# Mutating a minibinder against pyridoxamine 5'-phosphate oxidase

The starting design is a helical minibinder of 83 residues that lies across the β-strands of its target, a bacterial pyridoxamine 5'-phosphate oxidase. Every structure and binding outcome described here comes from computation rather than measurement.

Target sequence: MAKQFPALDDKHIQFIEQQKLFFVATAADQGYVNVSPKGLDSLRIINKHTVAWLNLTGSGNESAAHILQNPRMTLMFCSFDKQPLILRLYGTATAIHPKDSDWPQYDGLFPDYRGARQIFLLSIELVQTSCGFAVPY

Starting binder sequence: GPTPEDILNLFGELFTEEEKEEAKEKLEAIFEEAKSDGEVIEKARELLSQYVSDPDDVAFMAEFAMMIWLYQNNPEKYEALIQ

The two are predicted to dock like this:
Amino acid sequence: MAKQFPALDDKHIQFIEQQKLFFVATAADQGYVNVSPKGLDSLRIINKHTVAWLNLTGSGNESAAHILQNPRMTLMFCSFDKQPLILRLYGTATAIHPKDSDWPQYDGLFPDYRGARQIFLLSIELVQTSCGFAVPY
Amino acid sequence: GPTPEDILNLFGELFTEEEKEEAKEKLEAIFEEAKSDGEVIEKARELLSQYVSDPDDVAFMAEFAMMIWLYQNNPEKYEALIQ
Repeated sequence: MAKQFPALDDKHIQFIEQQKLFFVATAADQGYVNVSPKGLDSLRIINKHTVAWLNLTGSGNESAAHILQNPRMTLMFCSFDKQPLILRLYGTATAIHPKDSDWPQYDGLFPDYRGARQIFLLSIELVQTSCGFAVPY
Repeated sequence: GPTPEDILNLFGELFTEEEKEEAKEKLEAIFEEAKSDGEVIEKARELLSQYVSDPDDVAFMAEFAMMIWLYQNNPEKYEALIQ
């Protein structure tokens, strides 16, 4: 059964922090949805309404191009372990680039990675949990 | 490690049991025949769109399939994507 929340709660945060990777989805007004995997080291939970993720790869360049036209962004976290769960964060995103005046504020949240390309801020509008729970033999 | 079946179980509410079994067999065939992660994405999107109406769900499932395939077939690229 899917459940919806207006913001992250502590259980959501604990679940996110246990994952090794997550997926980012963006789309322009036309064309296919881009979905890209990211390692959890690139993610920071700012507060219950905001997350940031650091892009070091070219797939984030496509995400940056998409949000210029359509700022919608979805993050998805999945676990296959004891309890298979899907957690999605729906919202709108802003790309912060190294030349931007607020870059130092957000860059300080991450280790000094070479080749950082953008930091994306997601303003969370909806948190959705889905239980794909199955009992295999 | 994760398998193509794990994707279908995770999104299991989108399938009947019969559809899940059929999709599993076809997804396993894609994994066996694919020569690249790009081929996996393309073929998985095509397959899953026959069962799943929400294109966002199709996109998520196909990317997941690609990551599982990479884990099995190119672990260096898999690790690079999550590092």

The binder's helix 4 supplies much of the interface, setting Phe60, Glu63, Phe64 and Met67 around target Phe23, while its Asp57 pairs with target Arg88. Helix 1 brings Leu10 and Phe11 against target Ile86, and helix 5 rests Ile82 on target Leu21.

## Trial 1: R45Y

Binder Arg45, in helix 3, only grazes target Tyr32 and Val33. Modeling suggests that with R45Y the binder loses affinity. No reliable pose emerges for the variant, and arginine's light contacts do not explain the loss.

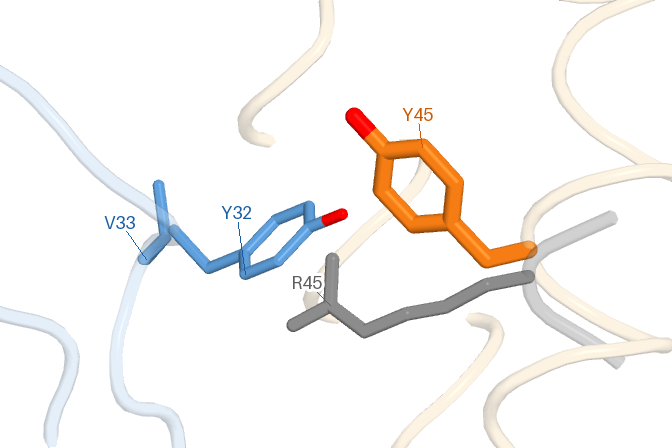
R45Y beside target Tyr32 and Val33, with the old side chain in gray, the new one in orange and target residues in blue. The close-ups each come from a single predicted structure, whose polar contacts are dashed; the text follows the consensus of the predictions, so the two can differ.

## Trial 2: L10F

Leu10, in the binder's helix 1, nestles among target Cys78, Phe80, Pro84 and Ile86. Given L10F, the binder is expected to bind worse. The variant cannot be placed with confidence, but a rigid aromatic ring may be too bulky for this hollow.

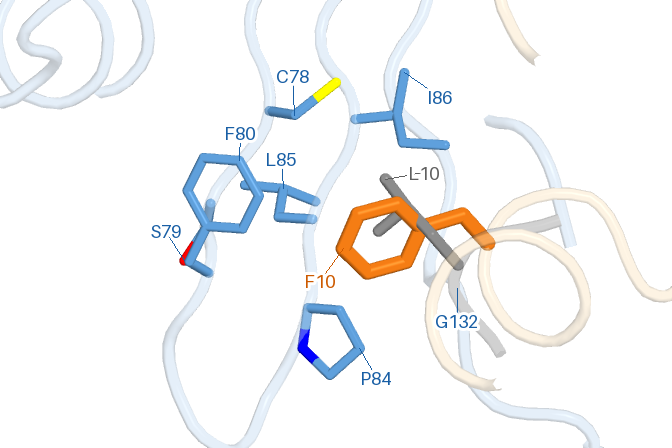
L10F among target Cys78, Phe80, Pro84 and Ile86.

## Trial 3: R45L

This mutation replaces binder Arg45, near target Tyr32 and Val33, with a shorter, nonpolar residue. After R45L, the binder shows a predicted loss in affinity relative to the starting design. Its pose is uncertain. Since tyrosine also falls short, arginine's reach or hydrogen-bonding ability may matter.

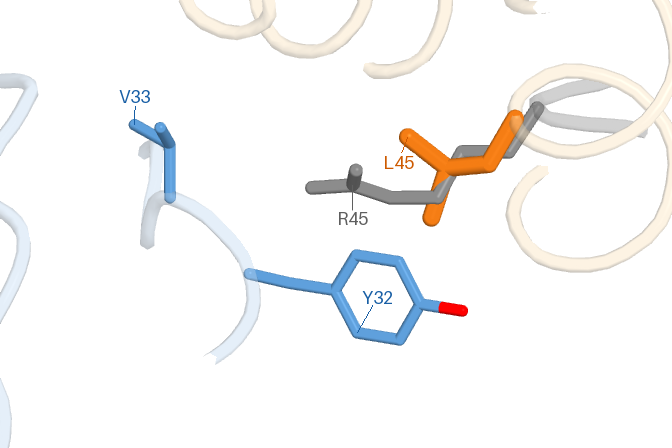
R45L near target Tyr32 and Val33.

## Trial 4: F60T

Binder Phe60 extends from helix 4 over target Phe23, Ala25, Val35, Thr74 and Met76. Assessed against the target, the F60T variant is predicted to bind less strongly than the starting design. There is no dependable pose, but small, polar threonine probably leaves much of this largely nonpolar surface uncovered.

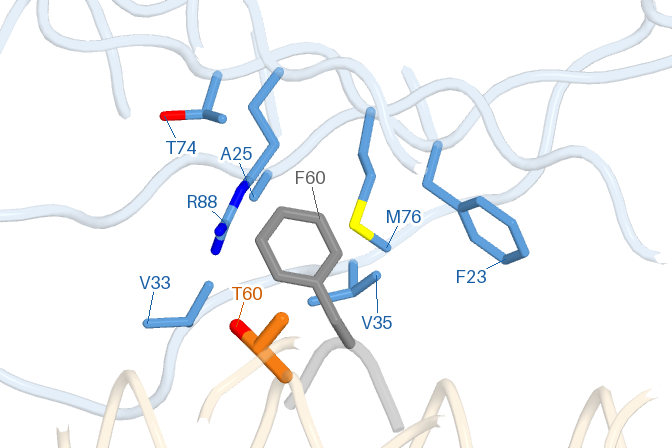
F60T facing target Phe23, Ala25, Val35, Thr74 and Met76.

## Trial 5: F11Q

Binder Phe11, in helix 1, leans on target Met76 and Ile86. Modeling suggests that F11Q costs the binder affinity. The new contacts are unresolved, though a polar amide is presumably a poor partner for these greasy side chains.

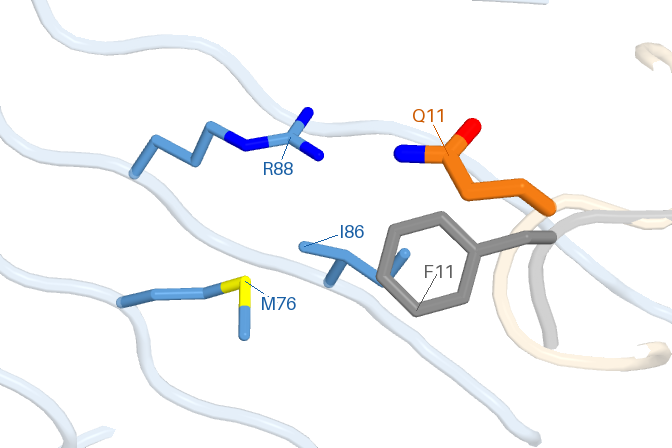
F11Q near target Met76, Ile86 and Arg88, with the variant laid onto the earlier design's pose.

## Trial 6: D57W

Asp57, in the binder's helix 4, forms a salt bridge with target Arg88. If given D57W, the binder is expected to bind worse. No trustworthy pose results. Tryptophan has no negative charge to offer arginine, and its bulk may add to the problem.

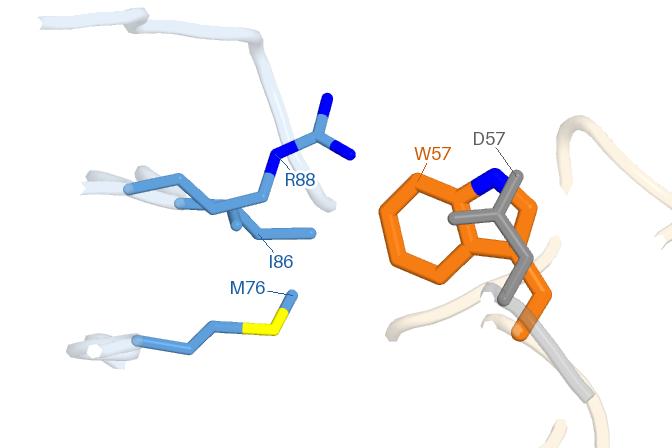
D57W beside target Met76, Ile86 and Arg88.

## Trial 7: D56L

The neighboring binder residue, Asp56, just brushes target Val33. After D56L, the binder shows a large predicted gain in affinity over the starting design. Leu56 packs against target Thr74. The likely benefit is that a charge with no evident target partner, costly to shield from water, gives way to a side chain that buries readily. D56L is carried forward.

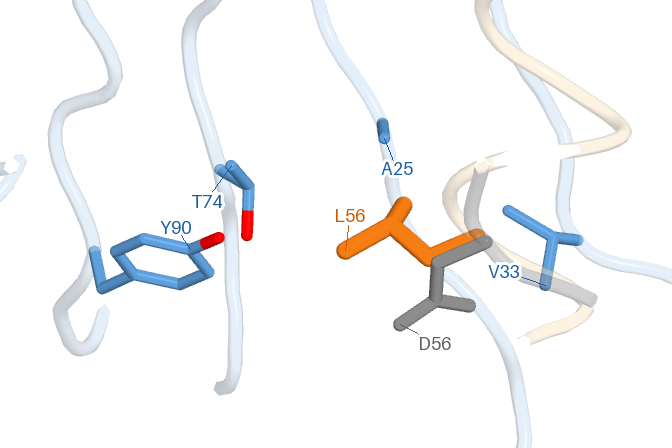
D56L among target Ala25, Val33, Thr74 and Tyr90.

## Trial 8: I82E

Binder Ile82, in helix 5, rests on target Leu21 and shares a backbone hydrogen bond with target Gly39. The I82E variant is predicted to bind far less strongly than the best design so far. Glu82 only skims target Lys20 and Leu21. Elsewhere, binder Leu10, Phe11 and Glu63 lose contact with target Cys78, Met76 and Pro37, respectively, suggesting that removing this hydrophobic anchor unsettles the wider interface.

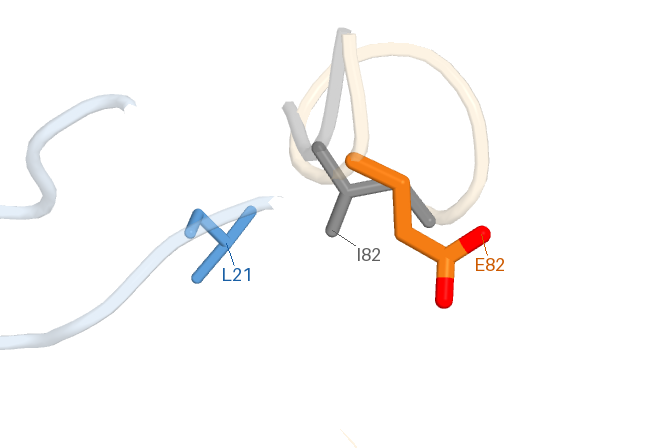
I82E beside target Leu21, with the old binder laid onto the new pose.

## Trial 9: L81H

Binder Leu81, also in helix 5, sits against target Pro37. Modeling suggests that with L81H the binder roughly retains its affinity. His81 still meets Pro37, so its ring seems an adequate substitute. The contacts of binder Leu56 with target Thr74 and binder Ile82 with target Gly39 disappear at no evident cost. The mutation is not kept.

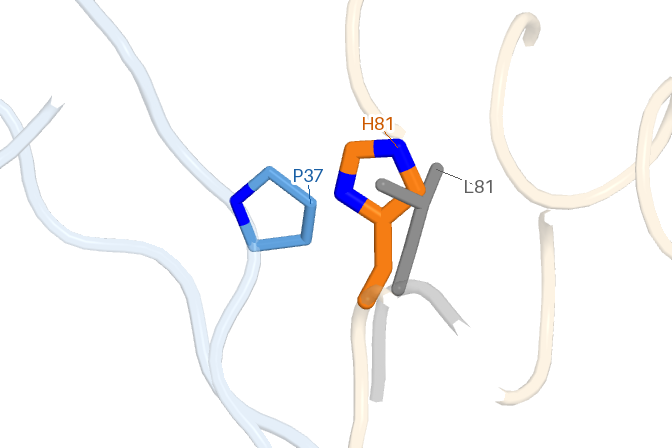
L81H against target Pro37.

## Trial 10: E13D

Glu13, in the binder's helix 1, hydrogen-bonds to the backbone of target Met1. Given E13D, the binder is expected to bind about as well as before. The shorter aspartate makes no lasting target contact. A bond to a chain end, which is often mobile, may be worth little. Glu13 stays.

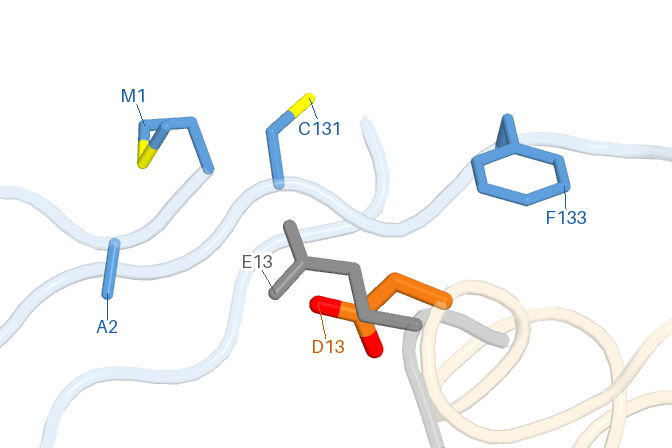
E13D near target Met1, Ala2, Cys131 and Phe133.

## Trial 11: L10I

Here binder Leu10, lodged among target Cys78, Phe80, Pro84 and Ile86, becomes its isomer. After L10I, the binder shows a computed loss in affinity relative to the best design so far. Ile10 keeps Pro84 and Ile86 but loses Cys78 and Phe80. Together with L10F, this suggests that the site selects for leucine's shape as well as its hydrophobicity.

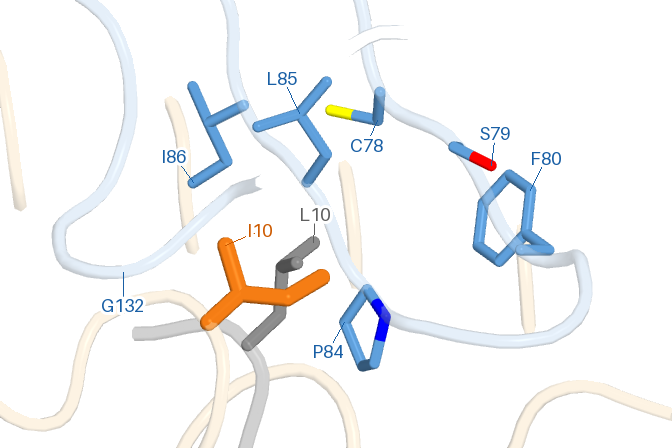
L10I among target Cys78, Phe80, Pro84 and Ile86.

## Trial 12: N9Q

Binder Asn9, in helix 1, lies against target Phe133. The N9Q variant is predicted to bind about as strongly as the best design so far. Gln9 touches target Val135 and forms a hydrogen bond between its own backbone and that of Phe133, while binder Leu56 leaves target Thr74. These changes may be minor or may cancel. Asn9 stays.

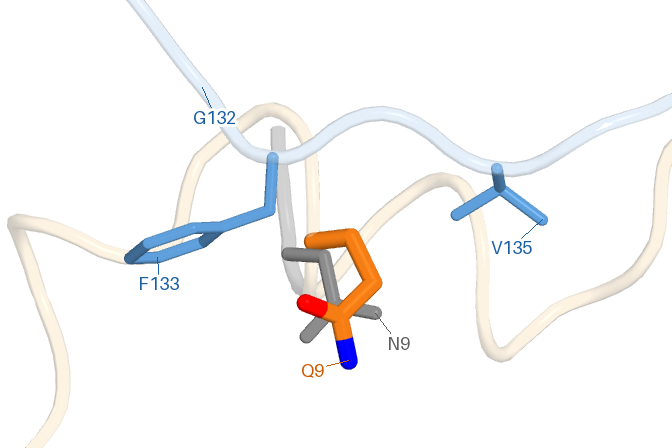
N9Q beside target Gly132, Phe133 and Val135.

## Trial 13: F64Y

Binder Phe64, in helix 4, contacts target Phe23, Cys78 and Phe80. Modeling suggests that F64Y lowers affinity. Tyr64 keeps both aromatic partners but loses Cys78. Its added hydroxyl is probably unwelcome in these nonpolar surroundings.

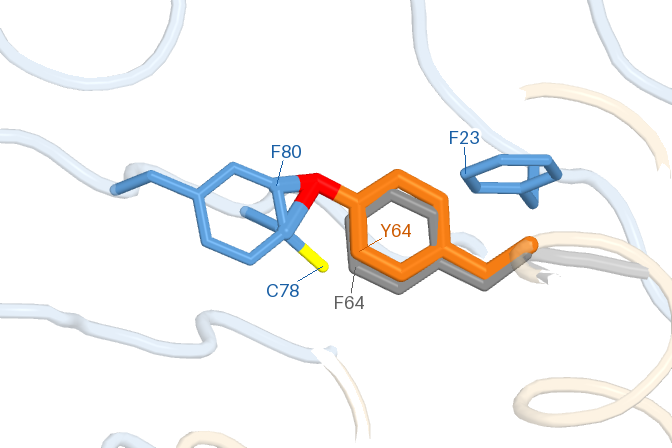
F64Y facing target Phe23, Cys78 and Phe80.

## Trial 14: F64E

This mutation puts a charge where binder Phe64 meets target Phe23, Cys78 and Phe80. If given F64E, the binder is expected to bind far worse. No credible pose is found. Burying a carboxylate generally costs more than burying a hydroxyl, which could explain the steeper loss.

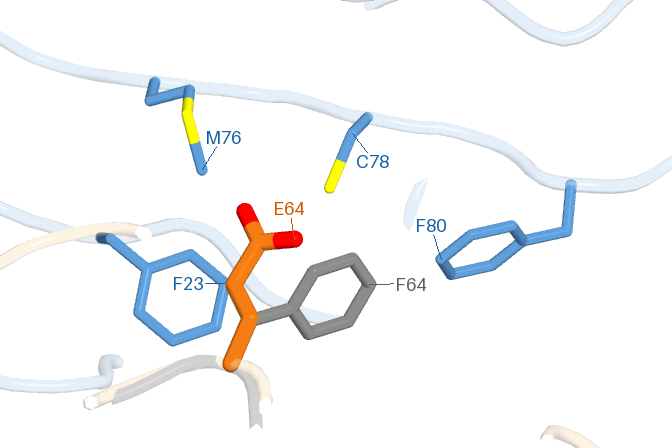
F64E near target Phe23, Met76, Cys78 and Phe80, with the variant laid onto the earlier design's pose.

## Trial 15: E63A

Binder Glu63, in helix 4, lies on target Phe23, Val35 and Pro37. After E63A, the binder shows a predicted gain in affinity over the best design so far. Ala63 retains Phe23 and Val35, and binder Met66 now reaches Pro37. Taking a charge off this hydrophobic patch is the likely benefit. E63A is carried forward with D56L.

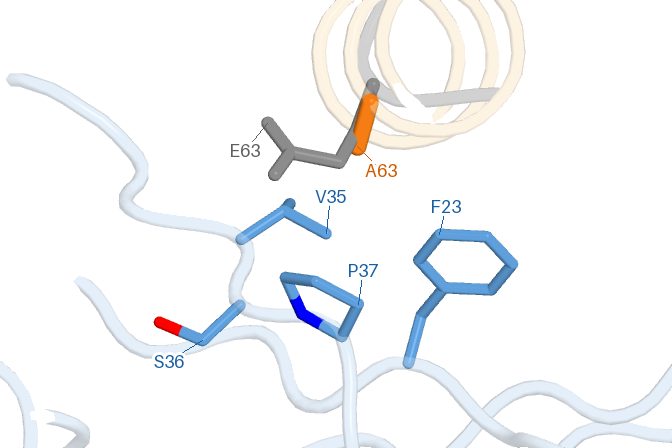
E63A over target Phe23, Val35, Ser36 and Pro37.

## Trial 16: P55W

Pro55, in the binder's helix 4, makes only glancing contact with target Val33. The P55W variant is predicted to bind less strongly than the best design so far. Trp55 packs against target Gly31 and Val33, but binder Arg45 loses contacts it holds in that design: packing and hydrogen bonding with target Tyr32, and a hydrogen bond to the Val33 backbone. The large ring seems to disrupt more than it adds.

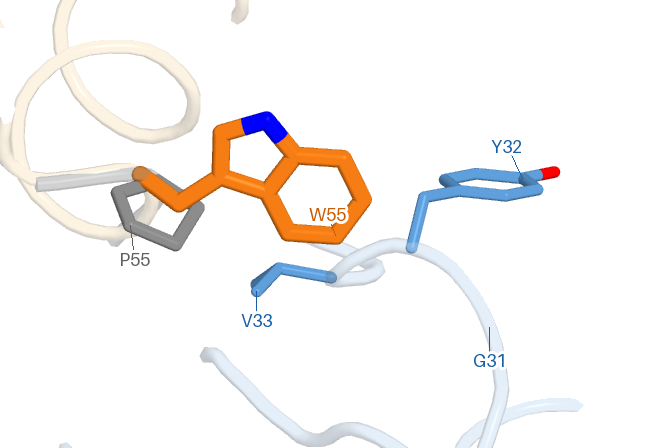
P55W beside target Gly31, Tyr32 and Val33.

## Trial 17: F64V

Binder Phe64, still against target Phe23, Cys78 and Phe80, now becomes a smaller, branched residue. Modeling suggests that with F64V the binder gains affinity. Val64 keeps Phe23 and Phe80, while binder Leu10 gains target Leu85 and binder Ile68 gains target Phe80. A compact nonpolar residue may let its neighbors settle closer. Valine loses Cys78 just as tyrosine does, so that contact alone cannot explain F64Y. F64V is carried forward.

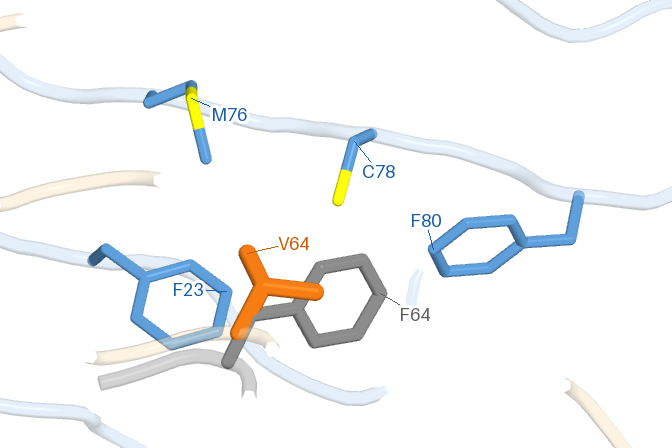
F64V facing target Phe23, Met76, Cys78 and Phe80.

## Trial 18: A63M

Binder Ala63 touches target Phe23 and Val35. Given A63M, the binder is expected to bind much as before. Met63 adds target Pro37, but binder Met66 loses it, and binder Tyr78 loses target Leu21. That a long nonpolar residue is tolerated suggests glutamate's drawback is charge rather than size. Ala63 stays.

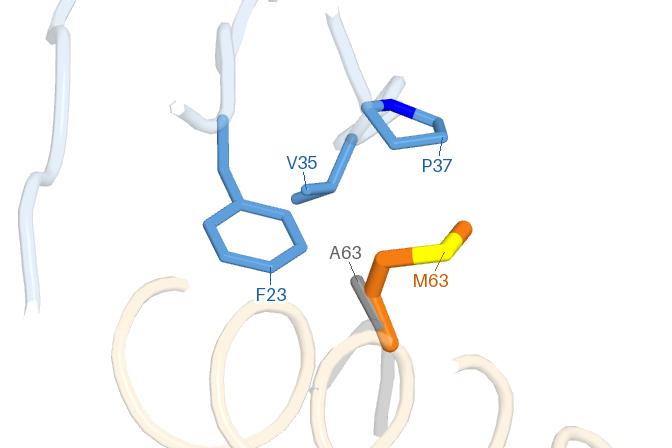
A63M over target Phe23, Val35 and Pro37.

## Trial 19: P55Y

Binder Pro55 now lightly brushes target Gly31 and Val33. After P55Y, the binder shows a predicted loss in affinity relative to the best design so far. Tyr55 scarcely reaches Val33, and binder Arg45 again loses its packing against target Tyr32. Both aromatic replacements may therefore suffer from disturbing Arg45.

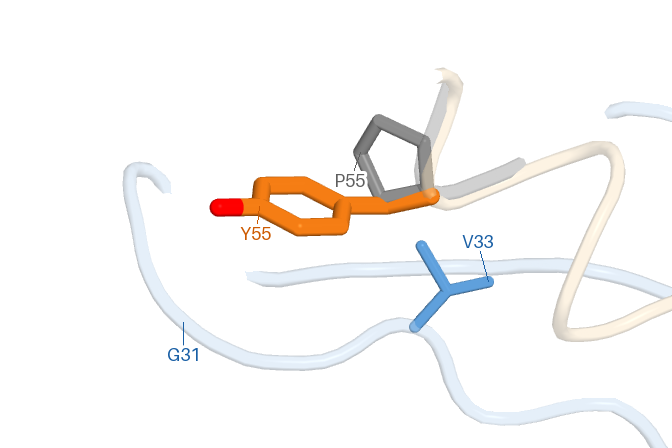
P55Y beside target Gly31 and Val33.

## The final design: D56L, E63A and F64V

The best design overall carries D56L, E63A and F64V, all in helix 4. It is predicted to bind far better than the start, with a confidently modeled interface. Here binder Leu56 rests on target Tyr90 instead of Thr74, so its value probably does not depend on one particular partner.

Final binder sequence: GPTPEDILNLFGELFTEEEKEEAKEKLEAIFEEAKSDGEVIEKARELLSQYVSDPLDVAFMAAVAMMIWLYQNNPEKYEALIQ

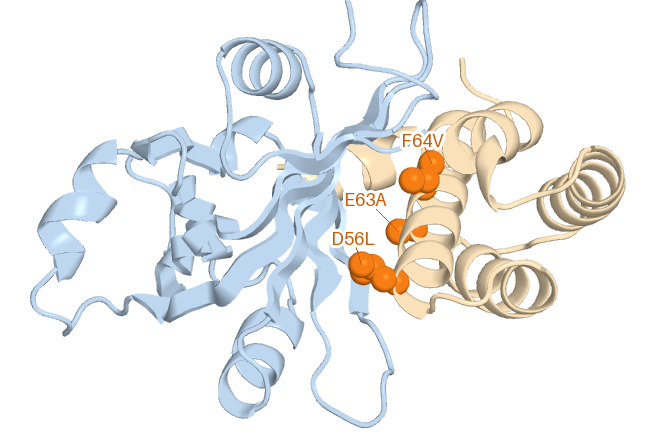
The final complex, with the target in pale blue, the binder in pale orange and the side chains changed by D56L, E63A and F64V as orange spheres.

## What this target wants from a binder

The predictions favor a well-fitted hydrophobic face over the target's strands. On the binder's helix 4, that means a broad aromatic ring at 60, leucine at 56, a nonpolar residue such as alanine or methionine at 63, and compact valine at 64. Binder Leu10, Phe11 and Ile82 extend this face, with position 10 preferring leucine to isoleucine or phenylalanine.

Charged residues are favored where they have partners: binder Asp57 with target Arg88, and binder Arg45 beside target Tyr32 and the Val33 backbone. Binder positions 9, 13 and 81 each tolerate the substitution tried.

The predictions argue against acidic side chains at binder positions 56, 63, 64 and 82, polar replacements at 11, 60 and 64, and bulky aromatics in place of Pro55.